# Shaping a minibinder against a clostridial DUF6673 protein

The target is a DUF6673 family protein from Clostridia. Its binding site is a mostly helical surface that mixes nonpolar patches with acidic and basic side chains.

Target sequence: MIINLNGVELDFDMTNVDFYEKYMENADDLDVAMNTELTDTEKEDYRKVVELFRDRCVAMKGFLDKLFGEGTGETVCGVKDDVEVCLDVYVAMCEGVAHDAQRLKKKFPGMNRAQRRAEKSK

Starting minibinder, 67 residues: SRGRGRQVRLVEAILQVDSPDPEVRAETRAEVDELWEEVKDDDSEVGRLIRRIANELRAELDEIERQ

This is the structural model for those sequences.
């Protein structure tokens, strides 16, 4: 499905097994960066706050680069490390992917994590 | 699933909710309940998105179990 991220149209082709694997393999690091909360003590340390904000921006841009090619993250999120922009991109992506997964479940009922993991045992 | 991020878990739950295997549906319900607990007080756009979808998945599971 085409998802528009900050005016850039990207094909999140979740029916392509290679793309689905790339998404699922890389989404956890992004989720950690976007959803990590600092403790009250850590919030008092501006270095921890700056590190978290930078990690979020690097993670969002790096995720897009890994899925769509080098430079995609800067095209979508801009050259600056703007944490608000990167968070807005993340939210838009999450909503679009969830919408596409709901569309696809009726077509591919055997395409689940447990089944995929068993088939991918190395 | 504890080592995985919320978005991966949500996508898998969506894809598995109508599984013909009742064990898979039970595991999916447990995952949806866990996702709900993590975001029940989260007023961000992502938190609201997850809660909305969790409710839809719970409703779908309830309908399937009525059959």
């Amino acid at each position: 499905m085409i998802i528009n991220l900050n005016g850039v149209e990207l094909d999140f082709d979740m029916t392509n097994v290679d793309f689905y694997e790339k998404y699922m393999e890389n989404a956890d690091d992004l989720d950690v960066a976007m959803n990590t909360e600092l403790t009250d003590t850590e919030k008092e340390d501006y270095r921890k706050v700056v590190e978290l904000f930078r990690d979020r921006c690097v993670a969002m841009k790096g995720f897009l680069d890994k899925l769509f090619g080098e430079g995609t993250g800067e095209t979508v999120c801009g050259v600056k490390d703007d944490v608000e922009v990167c968070l807005d991109v993340y939210v838009a992506m999450c909503e679009g992917v969830a919408h596409d997964a709901q569309r696809l479940k009726k077509k591919f009922p055997g395409m689940n994590r447990a089944q995929r993991r068993a088939e991918k045992s190395k | 699933s504890r080592g995985r991020g919320r978005q991966v878990r949500l996508v898998e739950a969506i894809l598995q909710v109508d599984s013909p295997d009742p064990e898979v549906r039970a595991e999916t319900r447990a995952e949806v309940d866990e996702l709900w607990e993590e975001v029940k007080d989260d007023d961000s756009e992502v938190g609201r998105l997850i809660r909305r979808i969790a409710n839809e998945l719970r409703a779908e599971l309830d309908e399937i179990e009525r059959q």

At the start, binder helix 1 lies against target Met24, Ala98 and Ala101, while helix 3 meets target Val91, Cys94 and Lys105. All structures and outcomes here are computed predictions, with no binding measured.

Each step mutates the baseline, meaning the best binder so far. Mutations carry forward only where stated.

## The N-terminal loop and helix 1

Step 1. Binder Arg4, in the N-terminal loop, only grazes target Asp28. What does p.Arg4Gln do?

Result: Predicted affinity is essentially unchanged. Gln4 also just brushes target Asp28, suggesting that the arginine's charge contributes little.

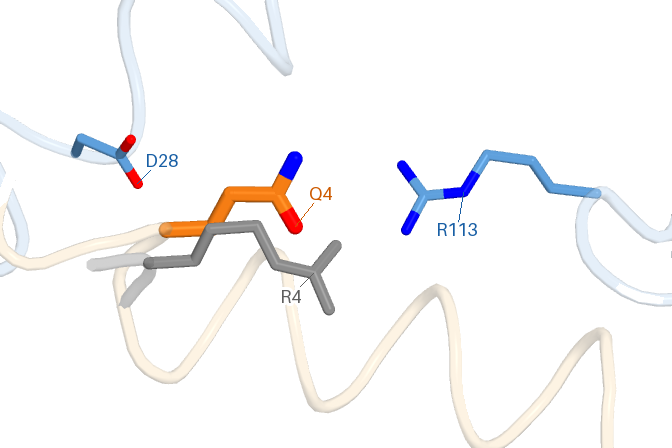
The p.Arg4Gln site, with the old side chain in gray, the new one in orange, and target Asp28 and Arg113 in blue. The close-ups each come from a single predicted structure, whose polar contacts are dashed; the text follows the consensus of the predictions, so the two can differ.

Step 2. In binder helix 1, Arg6 makes a backbone hydrogen bond to target Asp31, and Ile14 rests against target Ala98, Ala101 and Gln102. How does p.Arg6Val + p.Ile14Trp fare?

Result: Predicted affinity falls sharply, and the binder can no longer be placed reliably. Tryptophan may be too bulky for the alanine patch, and valine suits helices poorly, but their effects cannot be separated.

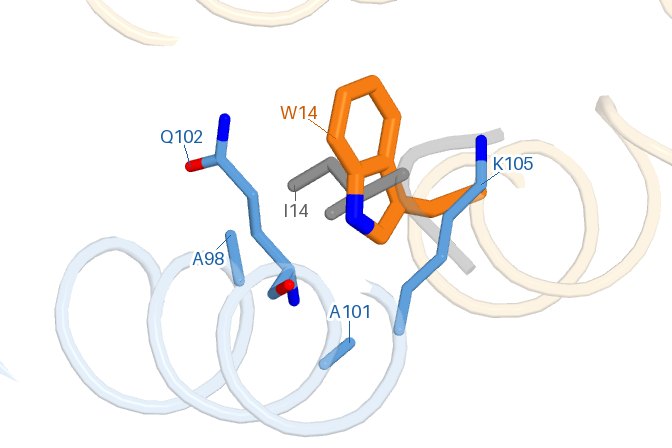
The p.Ile14Trp site with target Ala98, Ala101, Gln102 and Lys105.

Step 3. Binder Glu12, in helix 1, lightly touches target Met24. What follows from shortening it with p.Glu12Asp?

Result: Predicted affinity holds about level. Asp12 keeps the negative charge and skims target Arg116 instead, so the length of the acid seems to matter little.

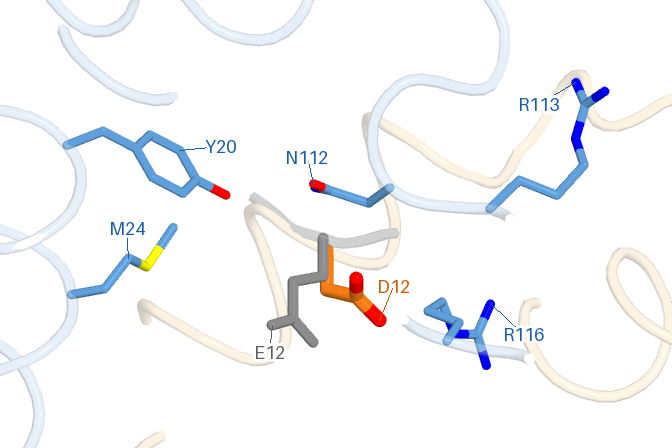
The p.Glu12Asp site with target Tyr20, Met24, Arg113 and Arg116.

Step 4. What if the same Glu12, at the edge of target Met24, reverses its charge through p.Glu12Lys?

Result: The mutation is computed to be unfavorable. Lys12 finds no lasting partner. Since either acid is tolerated, a positive charge may be unwelcome near target Arg116.

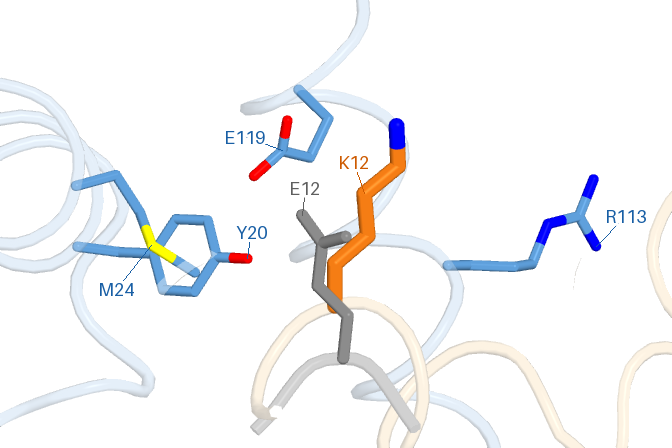
The p.Glu12Lys site with target Tyr20, Met24, Arg113 and Glu119.

## Around target Lys105

Step 5. Binder Asp18, in the loop after helix 1, makes only glancing contact with target Lys105. What is the effect of p.Asp18Asn?

Result: Predicted affinity rises, and Asn18 joins the baseline. The binder shifts its pose, and Asn18 lies against target Lys105 and hydrogen-bonds to its backbone. A likely reason is that an amide can donate a hydrogen bond to a backbone carbonyl, which a carboxylate cannot.

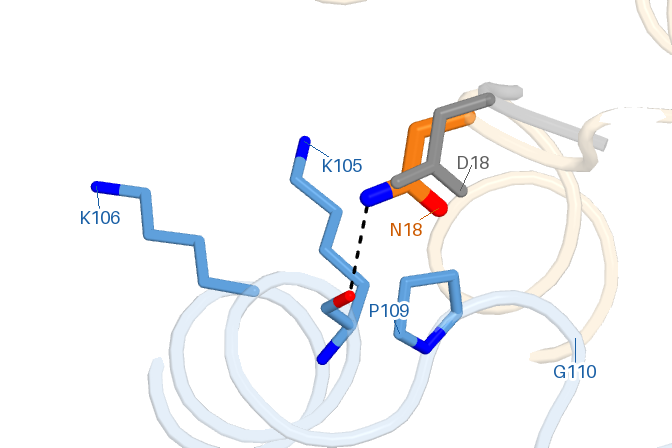
The p.Asp18Asn site with target Lys105, Lys106, Pro109 and Gly110.

Step 6. Binder Leu57, in helix 3, scarcely reaches target Lys105. How does the design respond to p.Leu57Asn?

Result: The modelled interface deteriorates. Asn57 merely brushes target Gln102, although binder Val8 gains packing with target Ala27, and binder Gln16 with target Arg116. These contacts do not explain the loss; asparagine may support the helix less well than leucine.

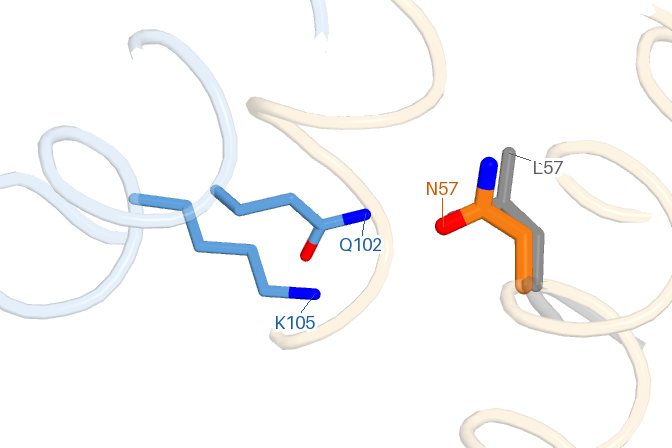
The p.Leu57Asn site with target Gln102 and Lys105.

## The two ends of helix 1

Step 7. Binder Arg4 still sits at the fringe of target Asp28. What happens with p.Arg4His?

Result: Predicted affinity increases, and His4 is carried forward. It hydrogen-bonds to target Asp28 and packs against it. The compact ring plausibly positions a donor better than flexible arginine or glutamine does.

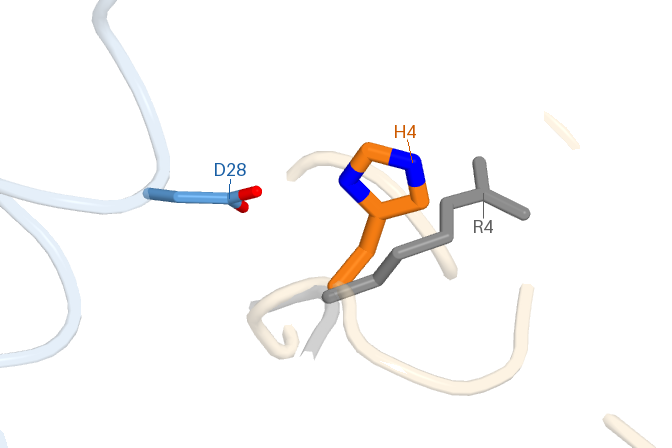
The p.Arg4His site with target Asp28.

Step 8. Next in that loop, binder Gly5 makes a backbone hydrogen bond to target Asp28. What does p.Gly5Ser bring?

Result: The mutation is computed to be strongly unfavorable. Ser5 keeps the backbone bond and adds hydrogen bonds and packing with target Asp28 and Asp31. Binder Gln7 takes over from Arg6 in bonding to target Asp31, and binder Glu12 loses its packing against target Met24. The added contacts do not account for the outcome; perhaps glycine permits a backbone shape or close approach that serine disturbs.

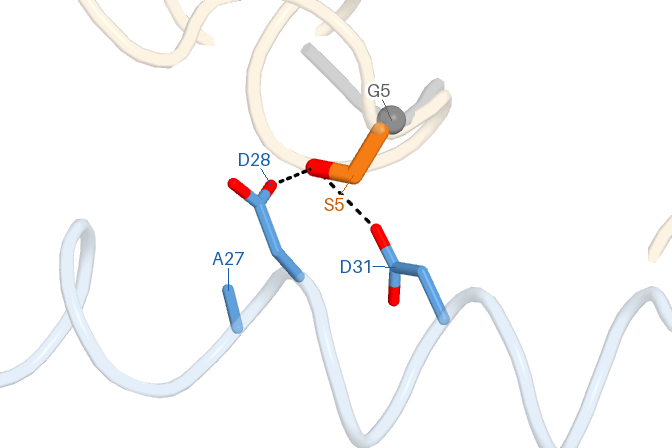
The p.Gly5Ser site with target Ala27, Asp28 and Asp31.

Step 9. Binder Ser19, in the loop after helix 1, faintly contacts target Gly110. How does p.Ser19Asp compare?

Result: Predicted affinity stays about the same, so the baseline keeps Ser19. Asp19 forms a salt bridge with target Arg113, binder Glu27 forms another with target Arg116, and binder Asn18 gains packing against target Lys105. Exposed ion pairs may barely repay the cost of displacing water.

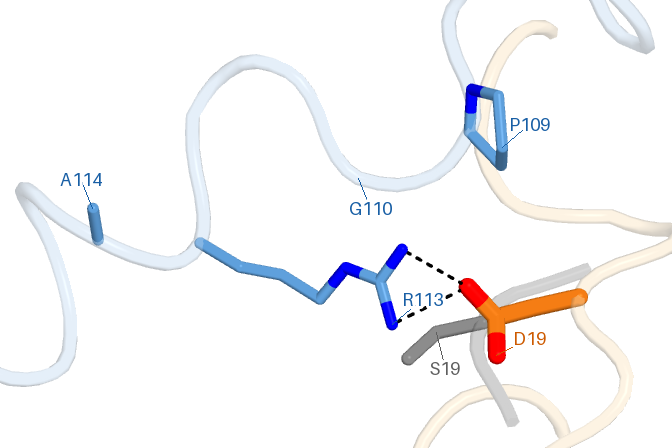
The p.Ser19Asp site with target Pro109, Gly110, Arg113 and Ala114.

Step 10. Binder Arg6 has its backbone bond to target Asp31, while Arg58 in binder helix 3 has no consistent target partner. What comes of p.Arg6Pro + p.Arg58Leu?

Result: The modelled interface deteriorates severely. Pro6 rests against target Asp31 and Asn35, and Leu58 stays unengaged. Binder Gln7 gains hydrogen bonds to target Tyr23 and Asp31, but binder Asn18 loses its bond to target Lys105, and binder Glu12 and Glu45 lose packing with target Met24 and Val91, respectively. Proline's lack of a backbone NH is a plausible cause, though Leu58 may contribute.

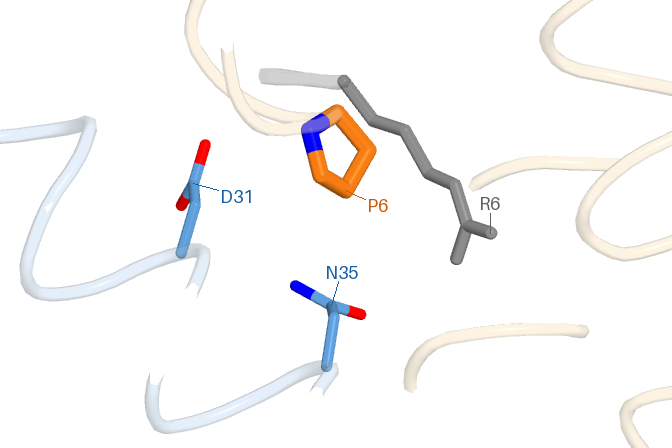
The p.Arg6Pro site with target Asp31 and Asn35.

## The target surface from Ala98 to Gly110

Step 11. Binder Glu60, in helix 3, forms a salt bridge with target Lys105. What does p.Glu60Ile do?

Result: Predicted affinity decreases greatly, and no dependable binding arrangement emerges. Isoleucine cannot pair with the lysine's charge, which suggests that this salt bridge helps anchor helix 3.

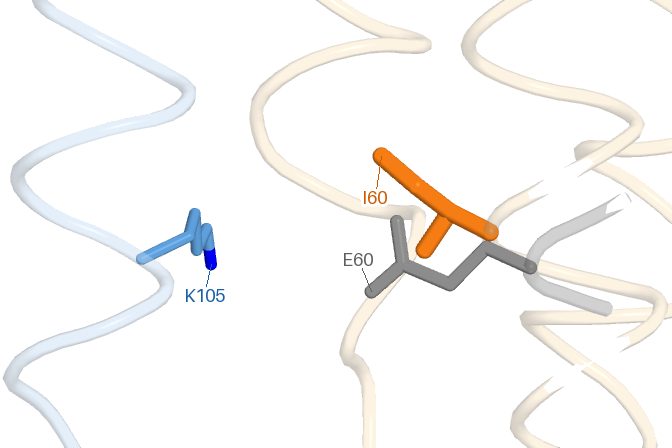
The p.Glu60Ile site with target Lys105.

Step 12. Binder Ile14 sits against target Ala98, Ala101 and Gln102. What happens when p.Ile14Leu swaps it for an isomer?

Result: Predicted affinity falls steeply, leaving the binder's placement uncertain. Size and hydrophobicity hardly change, so the patch probably depends on isoleucine's shape, with its branch close to the backbone.

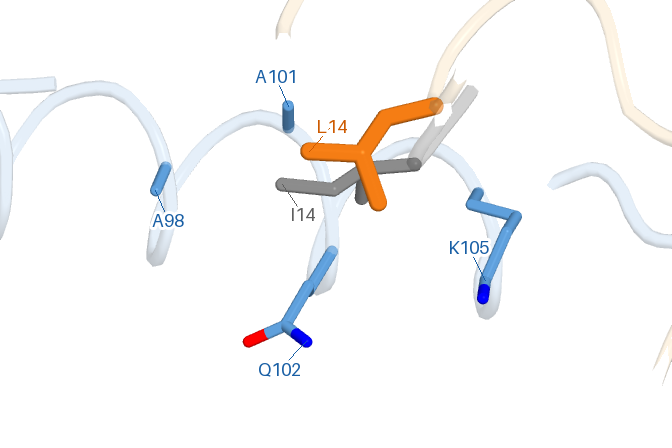
The p.Ile14Leu site with target Ala98, Ala101, Gln102 and Lys105.

Step 13. Binder Val17, at the end of helix 1, leans on target Lys105, and binder Ser19 grazes target Gly110. How does p.Val17Ser + p.Ser19Asp fare?

Result: The pair is computed to be favorable, and both enter the baseline. Ser17 hydrogen-bonds to target Lys105, Asp19 forms a salt bridge with target Arg113, and binder Leu15 and Asn18 gain packing against that lysine. Asp19 alone is neutral in step 9, so the Ser17 hydroxyl seems to make the difference, either independently or together with Asp19.

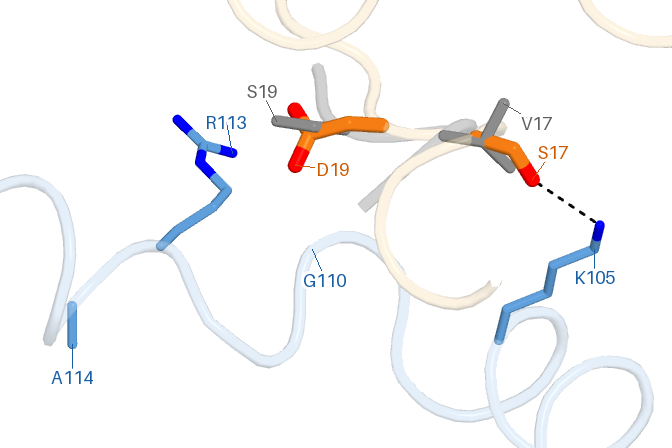
The p.Val17Ser + p.Ser19Asp sites with target Lys105, Gly110, Arg113 and Ala114.

## Along helix 1 and into helix 2

Step 14. Binder Arg6 makes its backbone bond to target Asp31, and Glu23 in binder helix 2 forms a salt bridge with target Lys120. What follows from p.Arg6Met + p.Glu23Pro?

Result: Predicted affinity decreases. Met6 preserves the backbone bond and packs against target Asn35, whereas Pro23 makes no sustained contact. The lost salt bridge or proline's strain on helix 2 could be responsible, but neither mutation is tested alone.

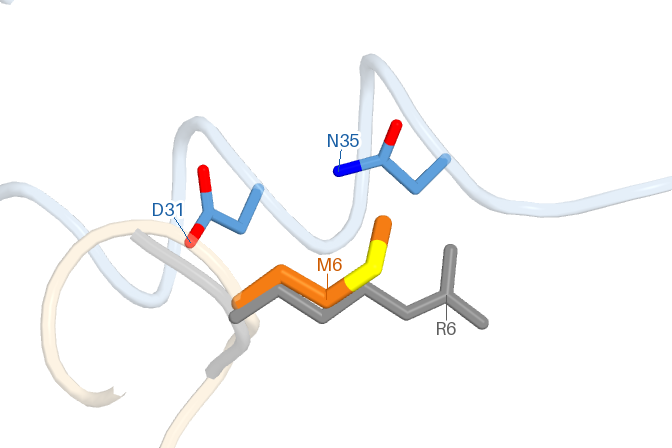
The p.Arg6Met site with target Asp31 and Asn35.

Step 15. Binder Val8, in helix 1, nestles against target Met24. What is the effect of p.Val8Ser?

Result: The modelled interface deteriorates. Ser8 still meets target Met24 and adds a hydrogen bond to target Asp28. That bond apparently fails to replace valine's larger nonpolar surface against the methionine.

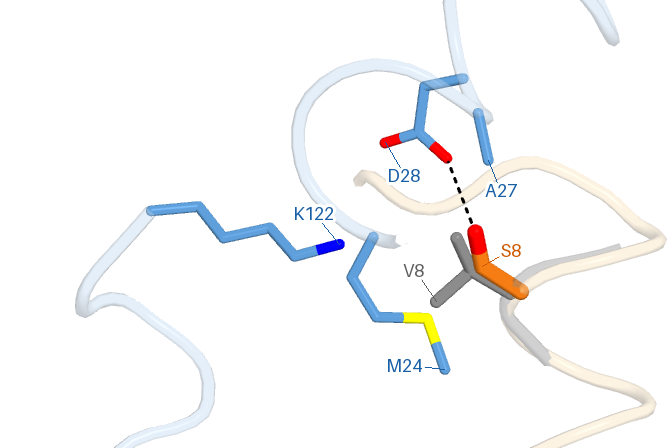
The p.Val8Ser site with target Met24, Ala27 and Asp28.

Step 16. Binder Gln16, in helix 1, now only brushes target Asn112. How does p.Gln16Asn compare?

Result: The mutation is computed to be roughly neutral, and Gln16 stays. Asn16 skims target Gly110, Asn112 and Arg116, so neither amide appears to contribute much.

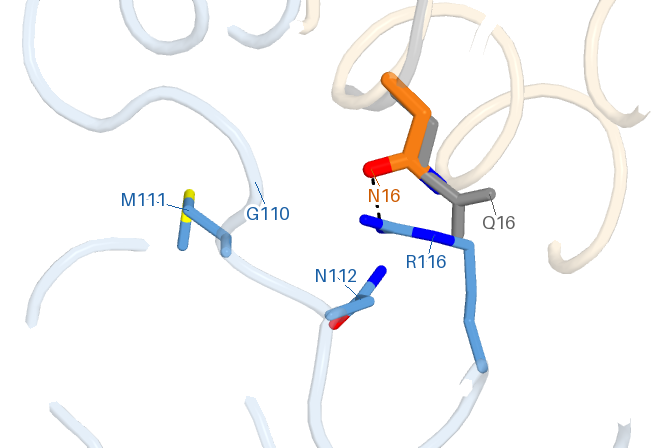
The p.Gln16Asn site with target Gly110, Met111, Asn112 and Arg116.

Step 17. Binder Asn18 packs against target Lys105 and bonds to its backbone, while binder Asp19 pairs with target Arg113. What happens when p.Asn18Asp + p.Asp19Ser restores their starting identities?

Result: Predicted affinity falls. Asp18 hardly reaches target Lys105, and Ser19 has no stable partner. Binder Ile14 gains a backbone hydrogen bond to target Lys105, but binder Leu15 loses its packing against target Met111. Steps 5 and 9 point to the loss of Asn18 as the likelier cause, although this step does not separate the two.

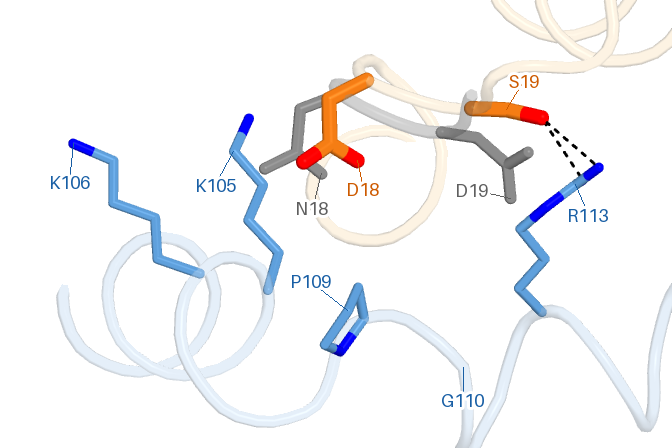
The p.Asn18Asp + p.Asp19Ser sites with target Lys105, Gly110 and Arg113.

## The whole interface

The best design is the baseline from step 13, carrying p.Arg4His + p.Val17Ser + p.Asp18Asn + p.Ser19Asp. Its predicted affinity rises greatly over the start, and its interface is modelled with confidence.

Final sequence: SRGHGRQVRLVEAILQSNDPDPEVRAETRAEVDELWEEVKDDDSEVGRLIRRIANELRAELDEIERQ

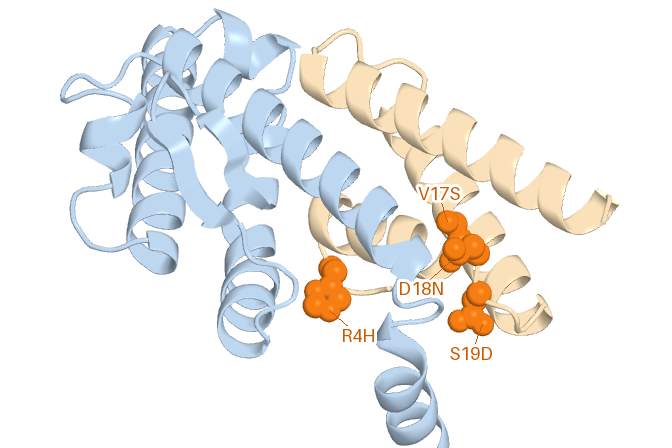
The final complex, with the target in pale blue, the binder in pale orange, and side chains that differ from the start as orange spheres.

At the center of the site, the predictions favor well-fitted nonpolar side chains: binder Val8 against target Met24, and binder Ile14 against target Ala98, Ala101 and Gln102. Binder Val11, Leu15, Val46, Leu49 and Ile53 extend this packing, though no step tests them.

Around target Lys105, they favor polar partners on the binder: an acid at position 60, a small hydroxyl at 17 and an amide at 18. Ser17 is tested only in designs with another loop change, and its gain comes alongside Asp19, which faces target Arg113. Beside target Asp28, they favor a hydrogen-bonding histidine at binder position 4, followed by glycine.

Binder changes to avoid, by these predictions, are serine at 5 or 8, lysine at 12, even the conservative leucine at 14, asparagine at 57 and isoleucine at 60. Prolines at 6 and 23 and tryptophan at 14 are suspect, but appear only in paired mutations. Overall, the predictions favor new polar contacts that leave the existing packing and backbone bonds intact.